The target is a DUF3887 domain-containing protein from Mycolicibacterium bacteremicum.

Target sequence: MPPTAAAEVAPDQVALSTLDEIVRGDFPAAAAEFNPTMKMFLSPPALQQSWDMYQQMFGRYVSHGMPENIARGDATVVNVPLQMAQRPGQFRLTVQPDGSVASLTFLREGVPVP

Starting binder sequence: SSVNLSPSERAQLENFVRDVVVYNPVAREYLIAELKEKYKGDPEVQKKIEEFDALMKRIAELYEKTGKFSDKDLEEFAELTAYFLKLN

Computed backbone of the complex, before any changes:
Amino acid sequence: MPPTAAAEVAPDQVALSTLDEIVRGDFPAAAAEFNPTMKMFLSPPALQQSWDMYQQMFGRYVSHGMPENIARGDATVVNVPLQMAQRPGQFRLTVQPDGSVASLTFLREGVPVP
Amino acid sequence: SSVNLSPSERAQLENFVRDVVVYNPVAREYLIAELKEKYKGDPEVQKKIEEFDALMKRIAELYEKTGKFSDKDLEEFAELTAYFLKLN
């Protein structure tokens, strides 16, 4: 039987799936693909509080724009524009070659990818 | 320090520290609280947790002022992260 995820990782799809899980409030699902360091730093309750705080500052989630993939060595940084009710933002993930998430943050508009 | 990072590993560490430690003080506050509760009967681990908390605050402060990381601080961060990953 072929593998479920196919032979290749689609970093933008990892980012969008993670964002969808966060927006739906399924923080255990959102954290499922985190690497071990990320699981330690962003437990499902910590992720929930991070998202709740972001929405307090930026307003409630409305929609997202088109993800942009930015190569950084073997990893891919995915930047997803966010439309929030009070001001725009960005959802930013780093996806490793094995499909795991090595970094995740919510940002104001205009923070460049380093 | 005995931590040896390739340029790629160094870049990944910097990206993680910026995104999760500097940009997300909620994450480090939750981590510290979770570790303190999990190891509350262990004074040696409590001392390590306090060192980790102080280090992360120092890292965030420096980055906010300068946009840069100290090599020494990043090495210490990697060591403390590995310590807690093994302990957990």

All structures and binding effects described here are computed predictions rather than measurements.

## Variant 1: F16Y

What does F16Y do in the binder's first helix? Predicted affinity is far lower, and the starting design remains the incumbent. Both rings rest against target T37, M38 and F41, so the contacts alone do not explain the drop. The added hydroxyl may be poorly suited to this largely nonpolar patch.

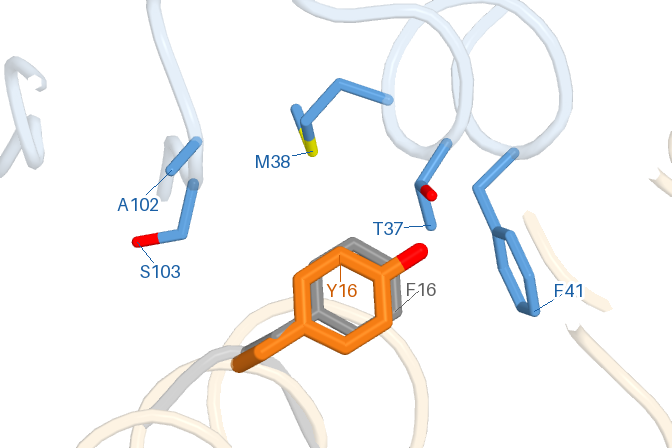
F16Y near target T37, M38 and F41, with the old side chain gray, the new one orange and target residues blue. Here and below, any dashes link polar atoms that lie close in one sampled model; the text counts only contacts that most of the models share.

## Variant 2: R18L, D19Q, Y30L

How do R18L and D19Q in helix 1 fare with Y30L in helix 2? The variant is predicted to bind much worse. L18 loses target P114. Q19 hydrogen-bonds to target T105 but lacks aspartate's bond to S103, and L30 keeps target A46 while giving up P45 and Q49. Any of these losses could contribute.

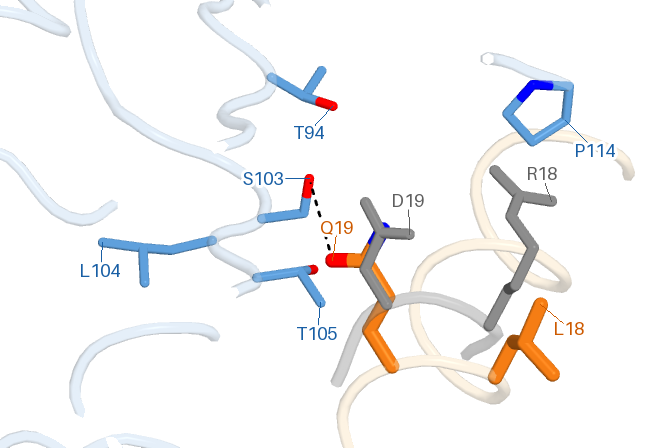
D19Q and R18L with target S103, T105 and P114.

## Variant 3: F16W

What happens when F16W enlarges the ring? It comes out behind the incumbent in the prediction. Tryptophan keeps target T37 and F41 and hydrogen-bonds to the backbone of A102, but loses M38. Binder N24 also loses its bond to target S50, suggesting that the larger ring shifts the fit elsewhere.

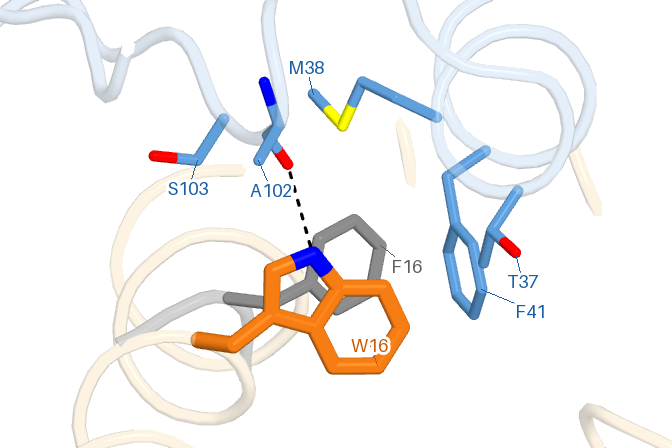
F16W beside target T37, M38, F41 and A102.

## Variant 4: L31V

What follows from shortening a helix 2 side chain with L31V? Predicted affinity is higher, and this variant becomes the incumbent. Valine touches target M40 and F41, as leucine does, while binder T81 gains contact with target T37. The smaller nonpolar group may let the surrounding helices settle more snugly.

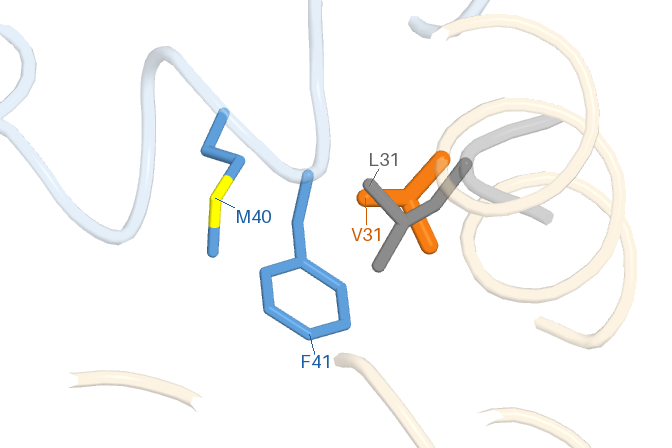
L31V beside target M40 and F41.

## Variant 5: F16R

With L31V carried forward, how does F16R fare? It scores far below the incumbent. Arginine retains target T37 but loses M38 and F41, and binder M56 also parts from target F41. A flexible, charged side chain is probably a poor substitute for a phenyl ring against these hydrophobic residues.

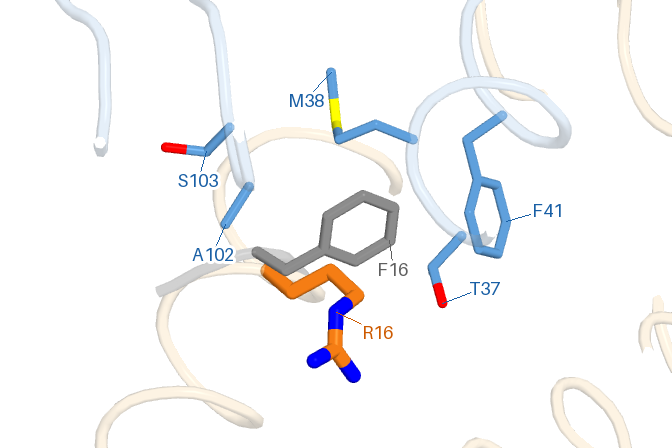
F16R with target T37, M38 and F41.

## Variant 6: Q12M, V26N, F77W

What do Q12M, V26N and F77W do across helices 1, 2 and 4? Together they are predicted to bind much worse. M12 trades a hydrogen bond to target D74 for contact with Q96. The polar N26 keeps target Q49 but loses the nonpolar M53, while W77 still meets target F41. Their individual effects cannot be separated.

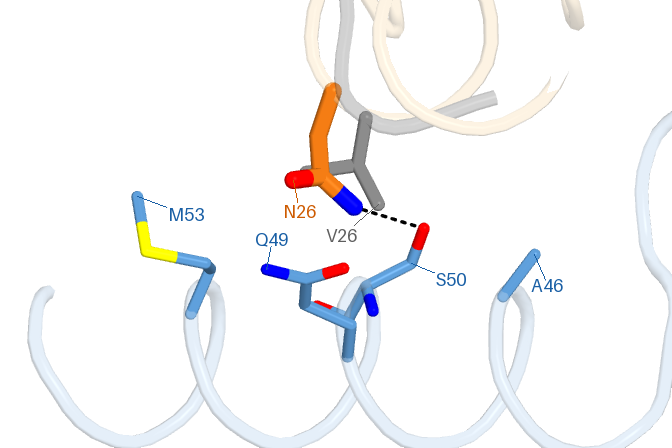
V26N near target Q49, S50 and M53.

## Variant 7: R18L, E34M, F77L

How does R18L combine with E34M in helix 2 and F77L in helix 4? The prediction puts this variant far behind. L18 still reaches target P114 here, but M34 gives up glutamate's hydrogen bond to target S43 and only grazes M40. L77 loses target F41. Both polar bonding and nonpolar packing suffer, and either could matter.

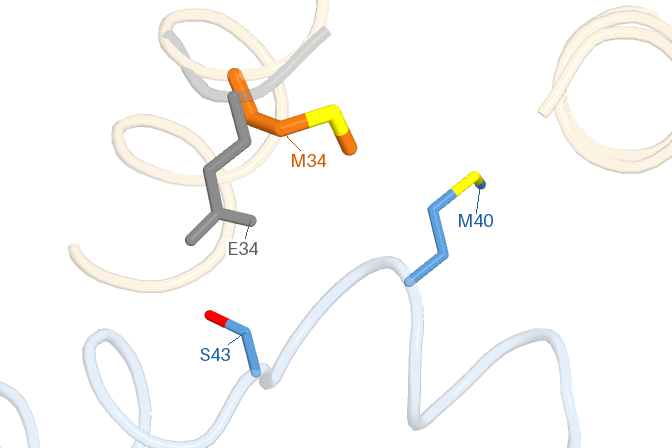
E34M with target M40 and S43.

## Variant 8: V21I

What does the extra carbon of V21I do in helix 1? Predicted affinity is about the same, so the incumbent stays. Isoleucine makes fuller contact with target F41, which valine only brushes, but binder V20 loses its own contact with that ring. Gains and losses may cancel.

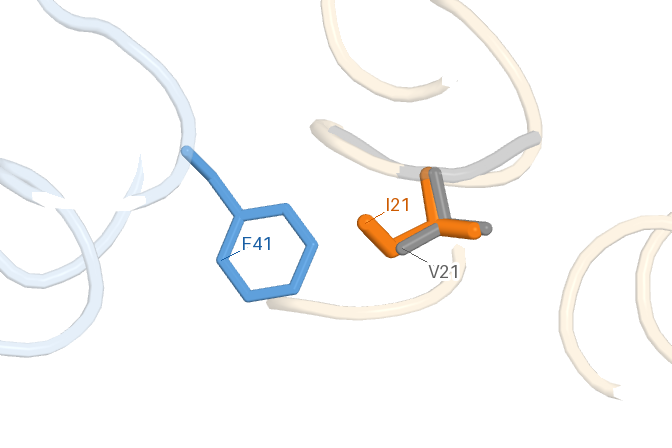
V21I beside target F41.

## Variant 9: N88G

Does N88G, at the binder's tail end, make a difference? It scores roughly level with the incumbent and is not kept. Asparagine only skims target M40 and glycine has no lasting contact, so there appears to be little to lose.

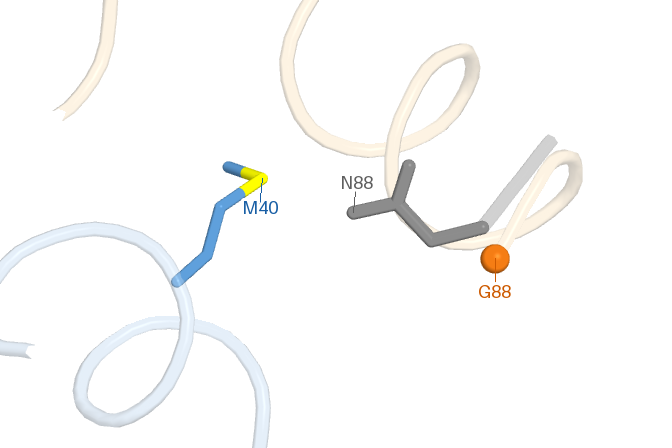
N88G near target M40.

## Variant 10: V26S, E34L, L85S

What comes of V26S and E34L in helix 2 with L85S in helix 4? Predicted affinity is much lower. Valine's packing against target Q49 and M53 gives way to faint contacts, L34 cannot make the side-chain hydrogen bond to target S43, and S85 loses target P36 and M40. The small serines probably leave nonpolar surface uncovered, though no substitution is tested alone.

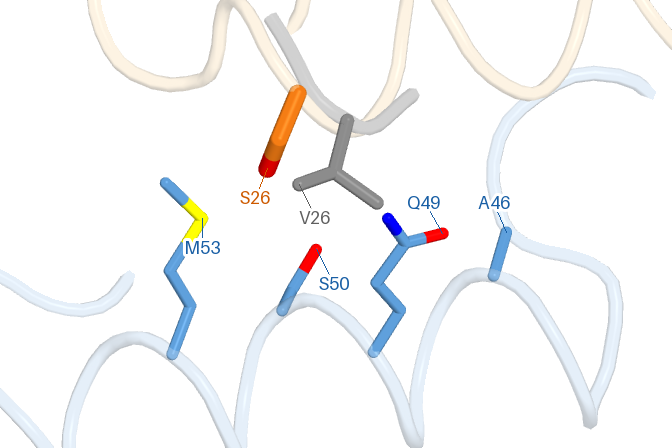
V26S with target Q49, S50 and M53.

## Variant 11: Y23W, F77L, F84Y

How does Y23W in helix 1 fare alongside F77L and F84Y in helix 4? The variant is predicted to bind about as well as the incumbent, which stays. W23 keeps target L107 and adds V111, Y84 keeps target M40, and L77 again loses target F41. Either that last contact is dispensable or the other substitutions make up for it.

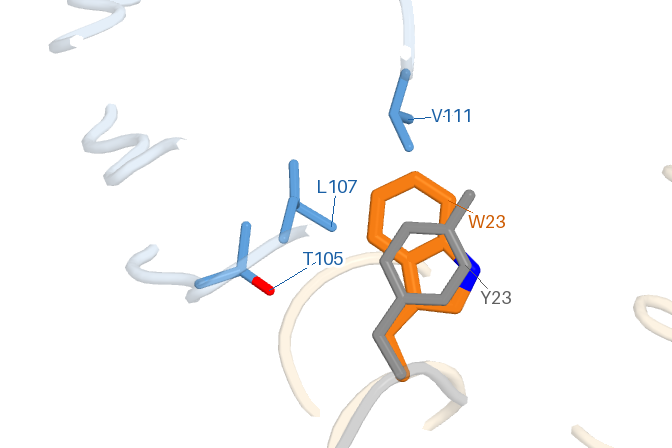
Y23W beside target T105, L107 and V111.

## Variant 12: R18L, V21E, Y30F

What happens when R18L, V21E and Y30F come together? The variant scores below the incumbent. F30 preserves tyrosine's contacts with target P45, A46 and Q49, whereas L18 loses target P114 and E21 makes no stable contact. The lost packing or a new charge near target F41 could be responsible, but neither is isolated.

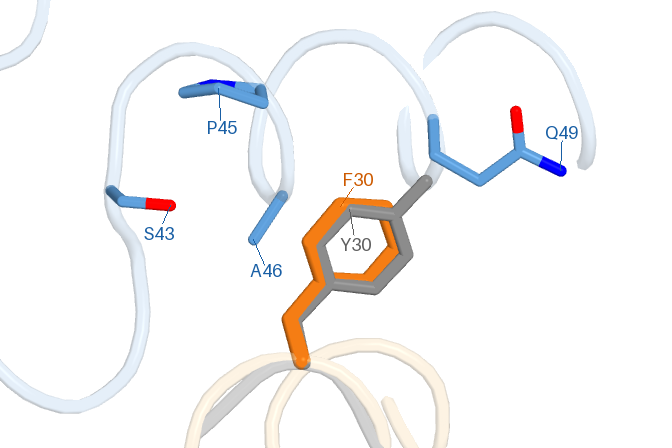
Y30F with target P45, A46 and Q49.

## Variant 13: F16T

What does a small side chain do at position 16, as in F16T? It is predicted to bind far worse. Threonine makes only glancing contact with target T37 and A102 and leaves M38 and F41. Taken with the tyrosine, tryptophan and arginine results, this suggests a site that favors both phenylalanine's shape and its lack of polar groups.

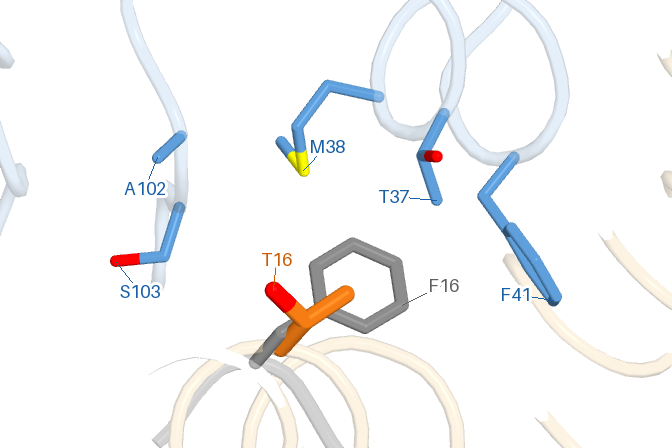
F16T near target T37, M38, F41 and A102.

## Variant 14: E50D

Does E50D in helix 3 change anything? Predicted affinity is essentially unchanged, and the substitution is not adopted. Neither side chain engages the target consistently and the negative charge is preserved, which probably accounts for the tie.

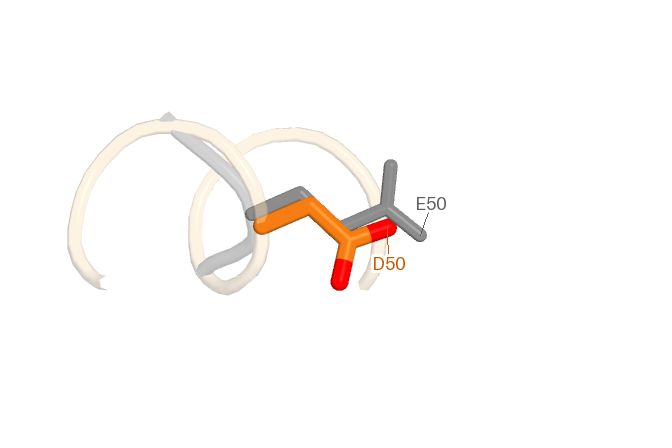
E50D, with no target residue near enough to be drawn.

## Variant 15: S8K, L13V, N15R

What do S8K, L13V and N15R do along helix 1? They come out ahead in the prediction and join L31V in the new incumbent. K8 forms a salt bridge with target D74, where serine has no stable contact. Position 13 stays off the target.

N15 only brushes target S103, whereas R15 lies against target R72, V77 and T94 and hydrogen-bonds to the backbone of P114. These gains plausibly outweigh repulsion from the positively charged target R72, though the credit belongs to the set.

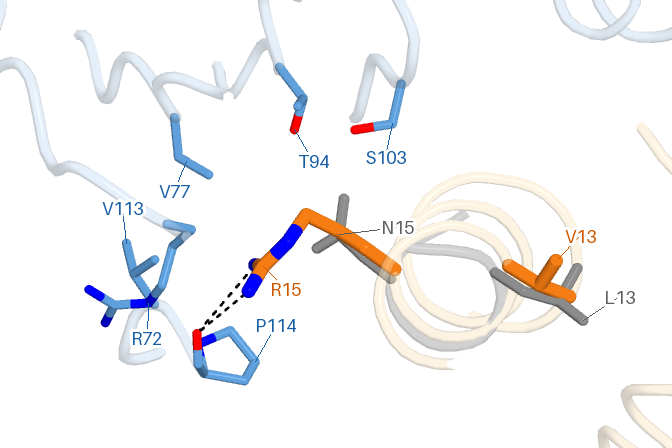
N15R and L13V with target R72, V77, T94 and P114.

## Variant 16: Y30M, E51Q, D71L

How does Y30M fare with E51Q in helix 3 and D71L in helix 4? It scores about even with the new incumbent, which is retained. Methionine covers target P45, A46 and Q49 just as tyrosine does, and positions 51 and 71 stay off the target. An aromatic ring seems unnecessary at position 30.

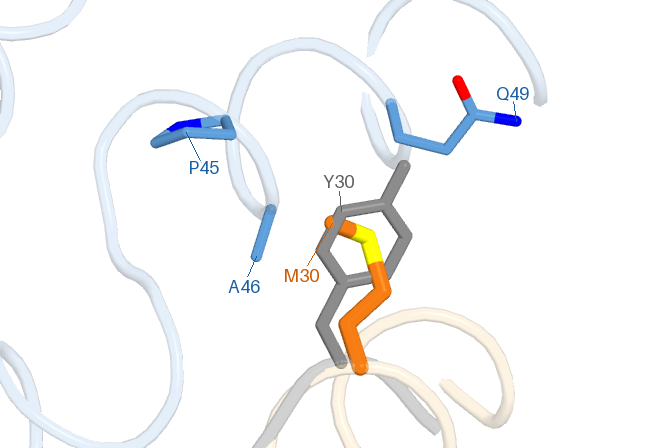
Y30M beside target P45, A46 and Q49.

## Variant 17: E29K, Y30M, A33K

What if Y30M comes with E29K and A33K, its neighbors in helix 2? Predicted binding is again about the same, and the incumbent stands. M30 keeps the same target partners, while positions 29 and 33 make no lasting contact before or after. The added positive charge apparently finds nothing to pair with on the target.

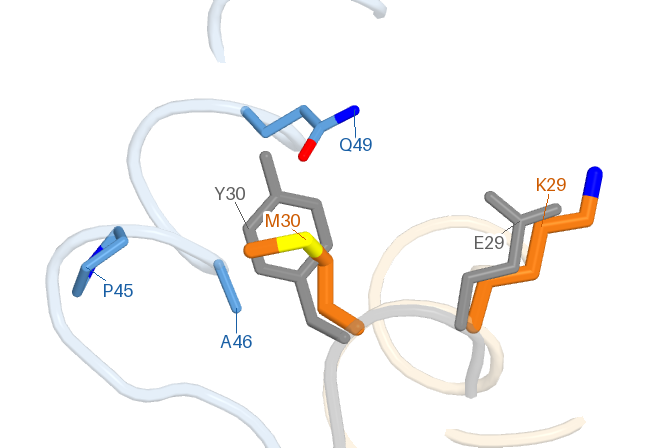
Y30M and E29K with target P45, A46 and Q49.

## The resulting design

The best design overall is variant 15, which carries S8K, L13V, N15R and L31V. It is predicted to bind better than the starting design, and its interface is modelled with confidence.

Final binder sequence: SSVNLSPKERAQVERFVRDVVVYNPVAREYVIAELKEKYKGDPEVQKKIEEFDALMKRIAELYEKTGKFSDKDLEEFAELTAYFLKLN

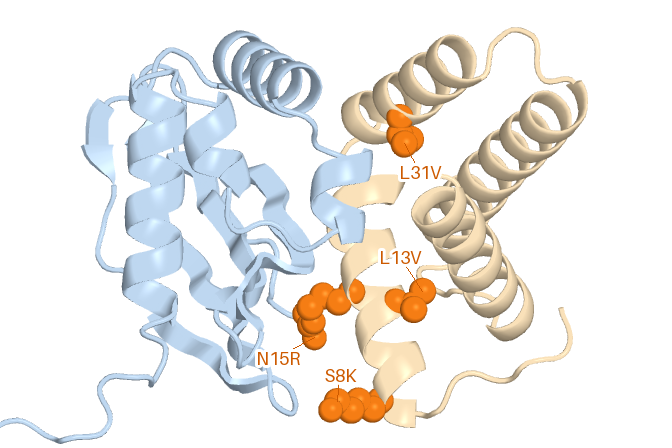
The final complex, with the target pale blue, the binder pale orange and side chains that differ from the start as orange spheres.

## What this target wants

The predictions favor a nonpolar cradle around target M40 and F41, supplied by binder F16, V20, V31, F52, M56, F77, F84 and L85. Phenylalanine at 16 is the clearest preference, and valine is favored over leucine at 31. At binder position 30, tyrosine or methionine can span target P45, A46 and Q49.

Around that core, the favored design has long, positive side chains at 8 and 15, reaching target D74 and the P114 backbone respectively. It also keeps hydrogen bonds from binder D19 to target S103 and T105, from binder N24 to target S50, and from binder E34 to target S43.

The predictions argue most directly against replacing binder F16. They also disfavor combinations that remove the binder's R18, D19 or E34, put a charge at 21, or place small polar residues at 26 or 85, although the cost of each alone is unknown.